# Side-chain replacements in a minibinder against a Spirochaetota histidine kinase

The target was a histidine kinase from Spirochaetota.

Target sequence: MNSSAQSCVLIVEDEDSIRLTLRDYLKNKGYNVIVASDGVGAIKQLLDNDVALIVSDYRMDTLGGDYWIRFLKEYCRDKRVIITSGFLKPEFPIPFPVLYKPFDYSELERMIAEALRGNGVGQ

Starting binder: NLEELKERFEKQLKSAKTKEELKKLFDEAAEEYEELKKERGEESKEKKKIIMEYLIRLFFKIKEMKKQ

Backbone model:
């Protein structure tokens, strides 16, 4: 059993087909993946699970902008966050790595693997 | 109306004493949020922001109790 598969990744994405395809892709690669379709679902998942990494779409209808980013900063000081975003520049600075759409699933997976290995040391 | 929502949430936060009460408040507010997703307009958008802030406050309060 691969011990890295116990590191839980939360995917927050409001588009059903993208969310489920990402989940299935990453599960097939051996990741432990849970999902949410909005910020409310994401907070519930974080309440119920020990999440190591959050991959979150930036522009979800339900996030409330700066409150979601502030929440991630406060809650995720010891957790990693990757933000996915369209080509539009965010309304305020994002203090997390950003992966711009469109992206290959393999590119996202590489970022996830790097983040889970603790590559936040001095880079 | 937005102020009435905020006042209700403040009263609920002050009155809840157990983790179970806080989780019940969380679930109820989350359901309220789901119903608002069916609506459009600036008022429903502002209500969703208020509920999200409340859910986050409930989250941290529940986490503080789990650690104790």
């Amino acid at each position: 059993m691969n011990s890295s598969a116990q590191s839980c990744v939360l995917i927050v994405e409001d588009e059903d087909s993208i969310r489920l395809t990402l989940r299935d892709y990453l599960k097939n690669k051996g990741y432990n993946v849970i999902v949410a379709s909005d910020g409310v679902g994401a907070i519930k998942q974080l309440l119920d699970n020990d999440v190591a990494l959050i991959v979150s779409d930036y522009r979800m209808d339900t996030l409330g902008g700066d409150y979601w980013i502030r929440f991630l900063k406060e809650y995720c000081r010891d957790k990693r966050v990757i933000i996915t975003s369209g080509f539009l520049k965010p309304e305020f600075p994002i203090p997390f790595p950003v992966l711009y759409k469109p992206f290959d699933y393999s590119e996202l997976e590489r970022m996830i693997a790097e983040a889970l290995r603790g590559n936040g040391v001095g880079q | 109306n937005l102020e009435e929502l905020k006042e209700r949430f403040e009263k609920q936060l002050k009155s809840a004493k157990t983790k179970e009460e806080l989780k019940k408040l969380f679930d109820e507010a989350a359901e309220e949020y789901e119903e608002l997703k069916k609506e459009r307009g600036e008022e429903s958008k502002e209500k969703k922001k208020i509920i999200m802030e409340y859910l986050i406050r409930l989250f941290f309060k529940i986490k503080e109790m789990k650690k104790q």

All structures and effects on binding were computed, and none has been tested experimentally.

## Y33→F + M52→F

Y33→F + M52→F was predicted to be neutral, leaving the starting design as the incumbent. Without its hydroxyl, binder residue 33 in helix 2 lost its hydrogen bonds to target T62. In helix 3, F52 kept methionine's contacts with target G39, V40 and L63 and added I43, Y67 and W68. Gain and loss may have cancelled.

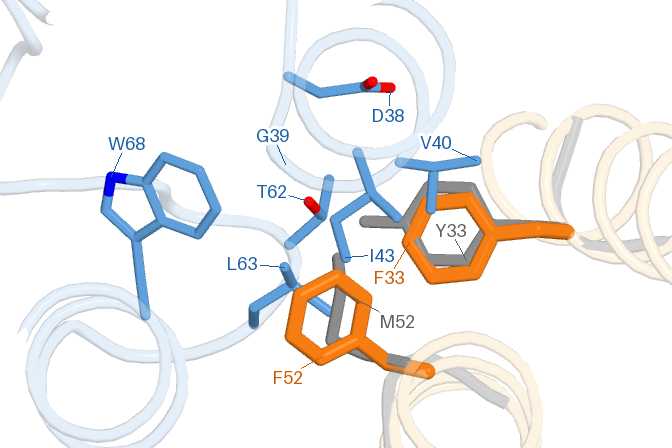
Y33→F + M52→F, with old side chains gray, new ones orange and target residues, including V40, T62 and W68, blue. In every panel, a dashed line is a polar contact in that particular model; a bond that most other predictions lack is treated as absent in the text.

## F26→Y + Y33→F + F59→Y

The calculation disfavored F26→Y + Y33→F + F59→Y. Binder Y26 gained a hydrogen bond to the target's V40 backbone, but F33 lost target T62 and Y59 lost target Y75. The new bond perhaps failed to repay those losses and the cost of desolvating hydroxyls.

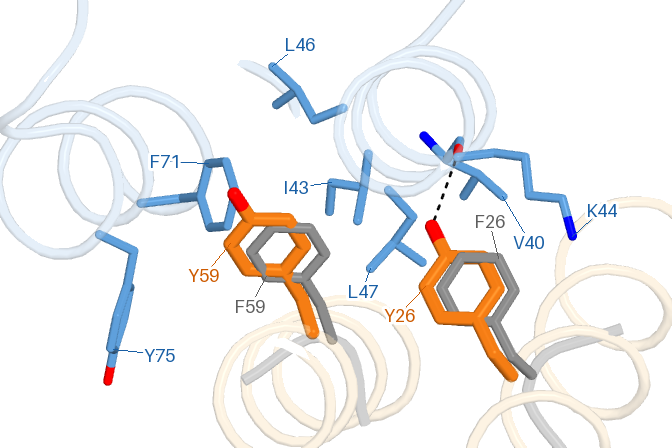
F26→Y and F59→Y beside target V40, I43, L47 and Y75.

## Y33→H + M52→Y

Y33→H + M52→Y made no appreciable difference to predicted binding. The shorter H33 retained target V40 but not T62, while Y52 exchanged target G39 for I43. The hydrogen bonds to T62 appeared dispensable, at least in this combination.

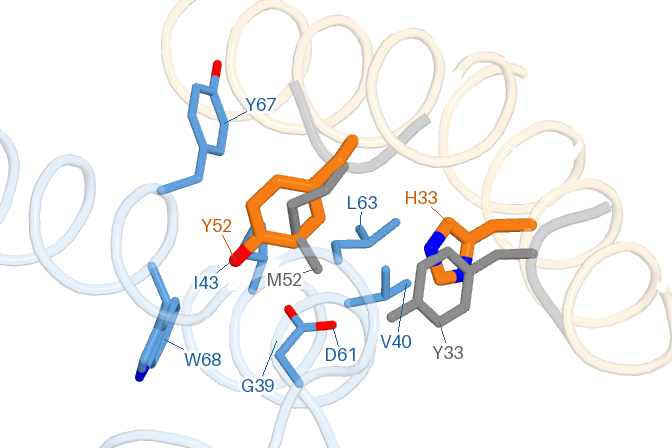
Y33→H + M52→Y near target V40, I43 and L63.

## F59→I + I62→Y

F59→I + I62→Y was predicted to be strongly deleterious. Binder F59 had spanned a hydrophobic patch of target I43, L46, L47, F71 and Y75, whereas isoleucine reached only its aliphatic part. Y62 simply lay against target L47 as its predecessor had, apparently offering nothing for the lost aromatic packing.

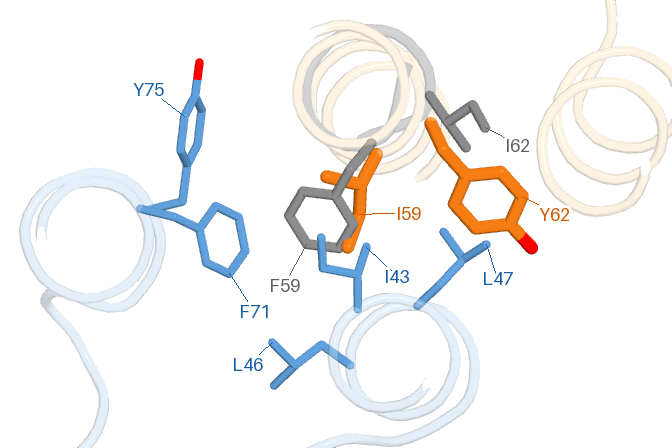
F59→I + I62→Y facing target L47, F71 and Y75.

## A30→Y + K37→R + L55→D

The variant A30→Y + K37→R + L55→D was disfavored by the calculation. Y30 added packing against target V40, G41 and K44, and binder K23 gained a salt bridge to target D48. However, R37 lost lysine's bridge to target D38, and D55 only grazed target V40, where leucine had rested. A carboxylate beside this nonpolar surface was plausibly costly.

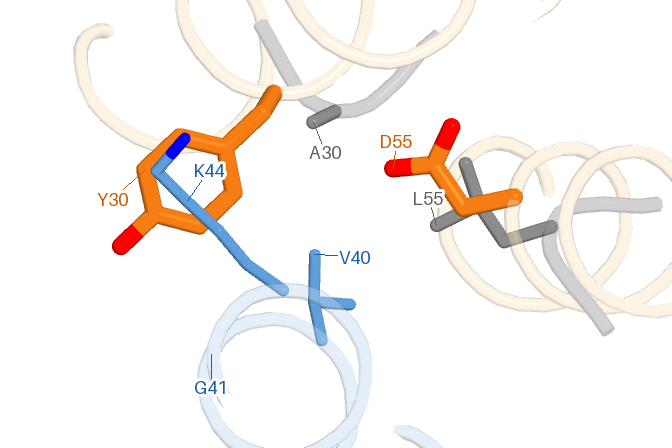
A30→Y and L55→D with target V40, G41 and K44.

## A30→M + I62→V

A30→M + I62→V came out neutral in the calculation. Methionine lay against target V40 and K44, where alanine had made little contact, and the smaller V62 still met target L47. The extra packing brought no evident net benefit.

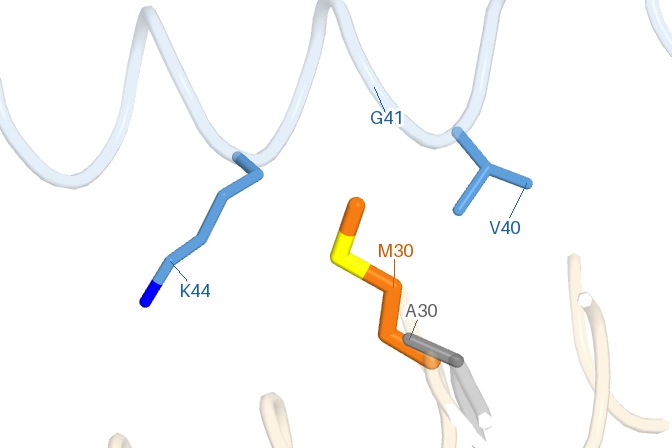
A30→M beside target V40, G41 and K44.

## K37→P + K66→F

The prediction for K37→P + K66→F was deleterious. Proline removed the salt bridge to target D38 and, lacking an amide hydrogen, may have disturbed helix 2. F66 found no stable partner. Along helix 3, I56 gained target Y75, but E53, F59 and F60 lost packing against target Y67, Y75 and F71, respectively.

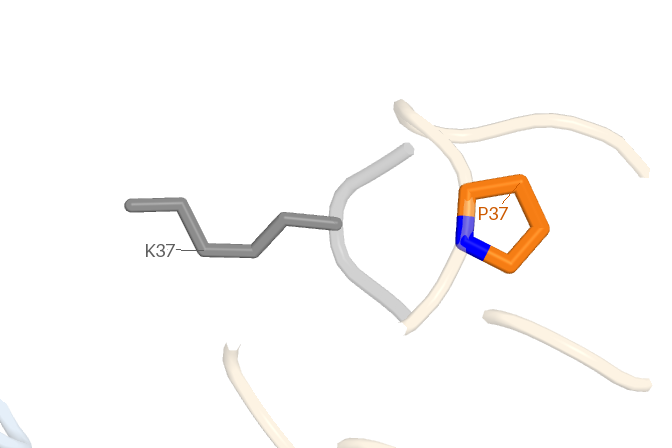
K37→P, with the old binder superimposed on the new pose and no target residue near enough to draw.

## M52→N + L55→I

M52→N + L55→I was predicted to be deleterious. The short, polar asparagine gave up methionine's packing against target G39, V40 and L63, leaving only a glancing contact with V40. I55 added target I43, seemingly too little to compensate.

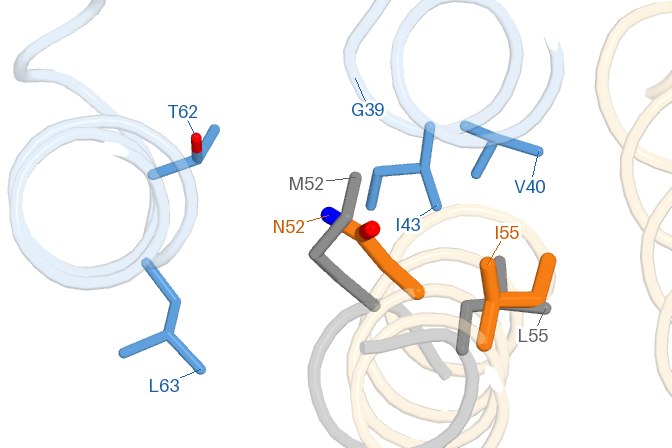
M52→N + L55→I over target G39, V40, I43 and L63.

## K49→R + E53→K

With K49→R + E53→K, predicted binding was essentially unchanged. R49 reached target L63, while K53 stayed against target Y67 without glutamate's hydrogen bond. Tolerance of this charge reversal suggested that binder position 53 did not require an acid.

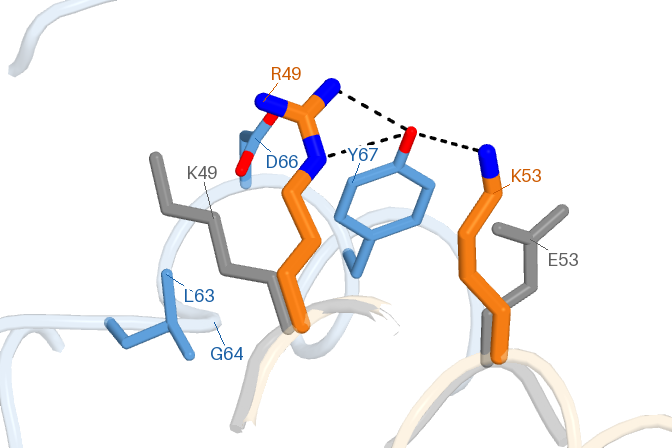
K49→R + E53→K near target L63, D66 and Y67.

## F59→Y + K63→Q + K66→R

F59→Y + K63→Q + K66→R was favored by the calculation and became the incumbent. Binder R66 hydrogen-bonded to the target's L47 backbone, where lysine had made no lasting contact. Y59 this time covered the whole hydrophobic patch, including target Y75, and Q63 remained peripheral. Elsewhere, binder K23 gained target L47 and a salt bridge to D48, though it also approached the like-charged K44, and binder F60 lost target F71.

Arginine's long reach and hydrogen-bond donors suit a backbone carbonyl and may explain the gain, but no replacement was isolated.

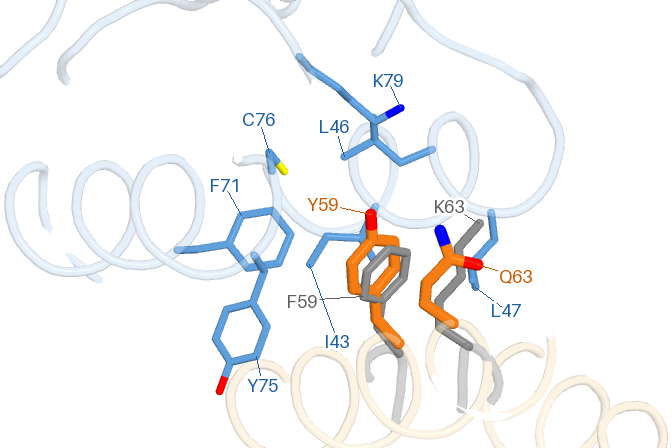
F59→Y and K63→Q with target L46, L47, F71 and Y75.

## F26→M + D27→N

The calculation strongly disfavored F26→M + D27→N. Binder F26 had covered target I43, K44 and L47, of which methionine kept only L47. Uncharged N27 could not sustain the salt bridge to target K44. That lysine thus lost both nonpolar cover and a charge partner, and either could have mattered.

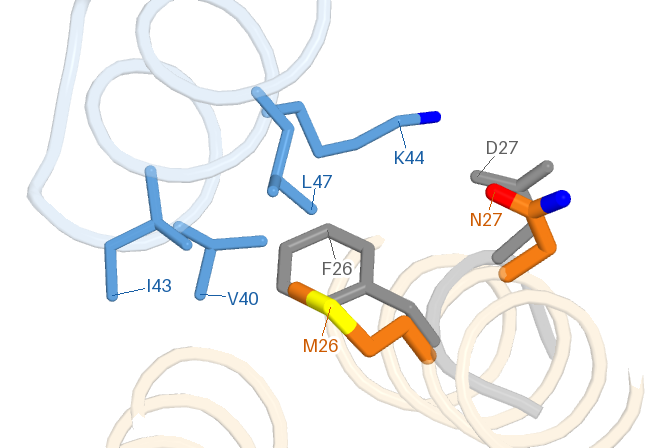
F26→M + D27→N opposite target I43, K44 and L47.

## N1→G + K49→Q + M52→F

N1→G + K49→Q + M52→F was predicted to be neutral. Binder residue 1 stayed out of the interface, Q49 met target Y67, and F52 added target I43 and W68. Again, broader packing by phenylalanine at 52 came without a net advantage.

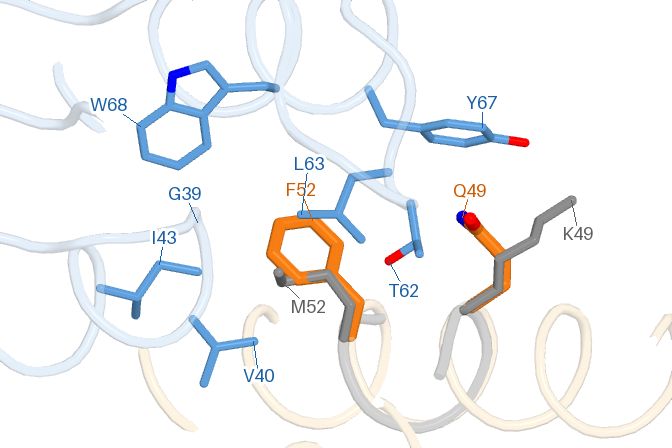
K49→Q and M52→F near target I43, L63, Y67 and W68.

## M52→H + L55→T

M52→H + L55→T was predicted to be beneficial, and both replacements were carried forward. H52 preserved packing against target G39, V40 and L63 and added T62, while T55 drew back from target V40. Binder Y33 gained contact with target D38, and K37 a hydrogen bond to target S37. A polar ring may suit this border between hydrophobic surface and loop, and the smaller threonine may have let helix 2 settle.

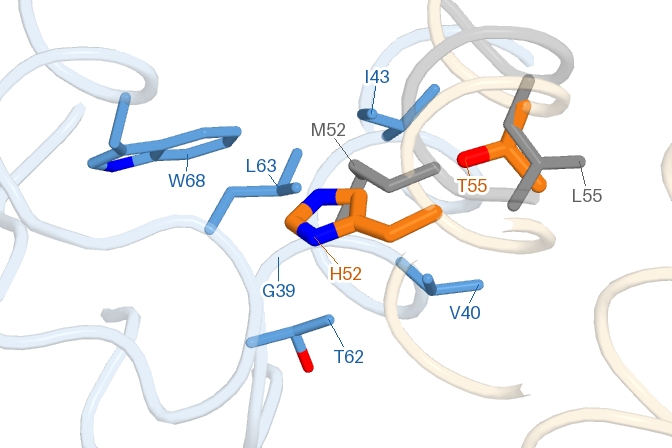
M52→H + L55→T beside target G39, V40, T62 and L63.

## K49→Q + F60→V

The calculation rated K49→Q + F60→V level with the incumbent, which was retained. Q49 added a hydrogen bond to the target's T62 backbone. V60 still touched target Y75, although binder Y59 no longer did. Either the ring at 60 mattered little or the new bond offset its removal.

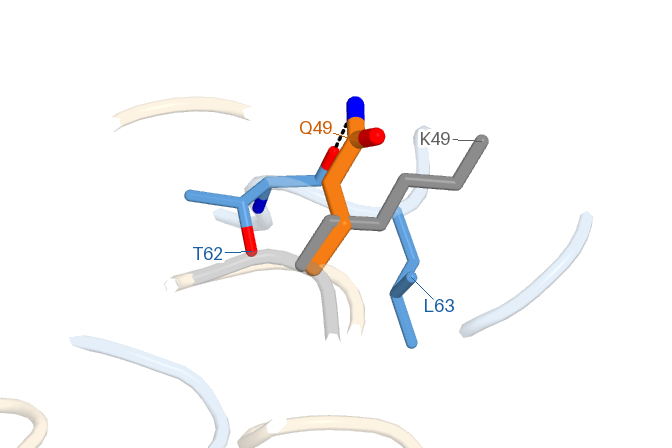
K49→Q alongside target T62 and L63.

## Y33→F + I56→V

Y33→F + I56→V was favored by the calculation and replaced the incumbent. F33 traded a hydrogen bond with target T62 for packing against it. V56 left target I43, kept F71 and gained Y67 and Y75. Binder H52 now reached target W68 and E53 lay against target Y67, although K49 lost target T62.

The smaller valine may have seated helix 3 more snugly against these aromatics. Y33→F had earlier appeared in neutral and deleterious variants, so its own contribution remained uncertain.

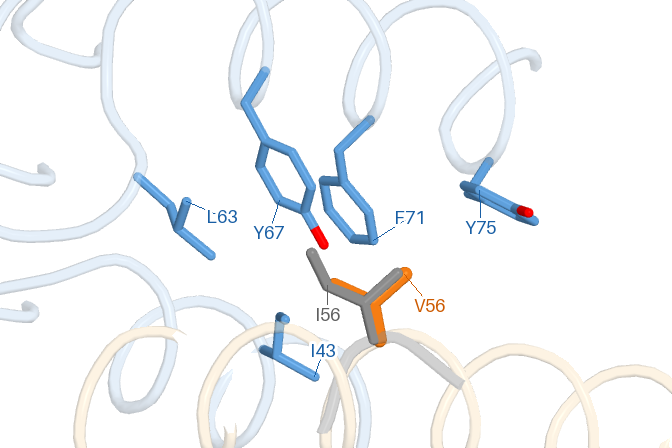
I56→V among target I43, Y67, F71 and Y75.

## F26→V + E53→Q + Y59→Q

A large deleterious effect was predicted for F26→V + E53→Q + Y59→Q. Each replacement shed contacts: V26 with target I43, Q53 with target Y67, and Q59 with target L46 and Y75. Binder Q63 gained a hydrogen bond to the target's Y75 backbone, but removing two central rings probably outweighed it.

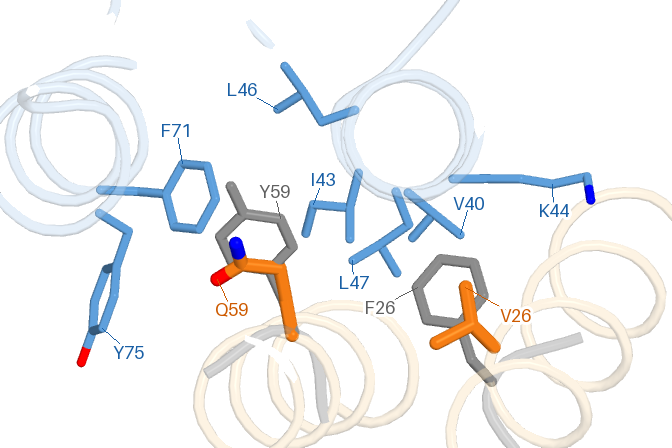
F26→V and Y59→Q facing target I43, L46, L47 and Y75.

## E34→V + R66→Y

E34→V + R66→Y was disfavored by the calculation. Valine removed a potentially repulsive charge near target D38, but Y66 lost the hydrogen bond to the target's L47 backbone, and binder H52 lost target W68. This was consistent with a useful role for arginine, although valine's low helix propensity could also have contributed.

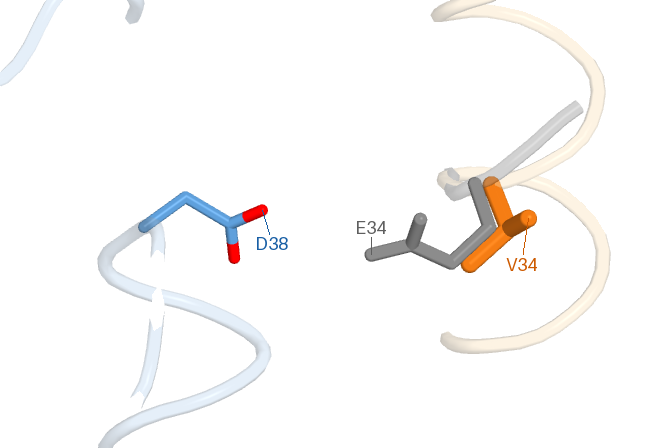
E34→V near target D38.

## Y33→F + M52→H + L55→T + I56→V + F59→Y + K63→Q + K66→R

The best design overall carried these seven replacements and was strongly favored over the start, with a confidently predicted interface.

Final binder: NLEELKERFEKQLKSAKTKEELKKLFDEAAEEFEELKKERGEESKEKKKIIHEYTVRLYFKIQEMRKQ

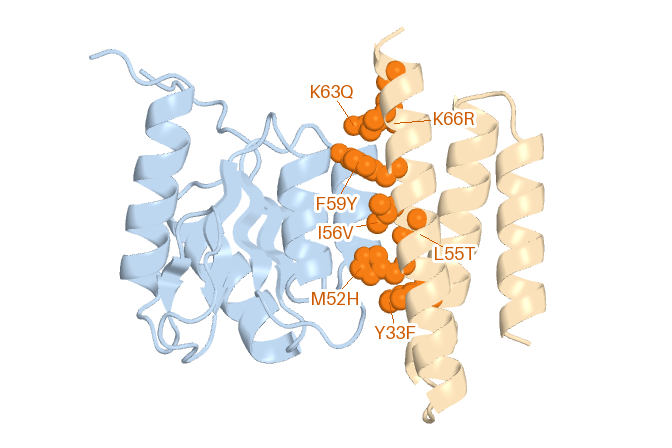
The final complex, with the target pale blue, the binder pale orange and the replaced side chains as orange spheres.

## What the predictions favor against this target

Because replacements always came in groups, preferences at single positions are inferences. The predictions favored aromatic anchors: binder F26 over target I43, K44 and L47, and phenylalanine or tyrosine at binder 59, spanning target I43, L46, L47, F71 and Y75. Binder 52 appeared to need enough bulk to cover target V40 and L63, and histidine paired with T55 fared best. A compact V56 against the target's aromatics was favored together with F33 over target V40 and T62.

Around this core, the favored design placed binder K37 by target S37 and D38, K23 by target D48, and R66 at the target's L47 backbone. The calculations argued against losing the rings at binder 26 and 59 above all, and also against variants with asparagine at 52, aspartate at 55 or no lysine at 37. Extra bulk at 30 or 62 brought no predicted reward.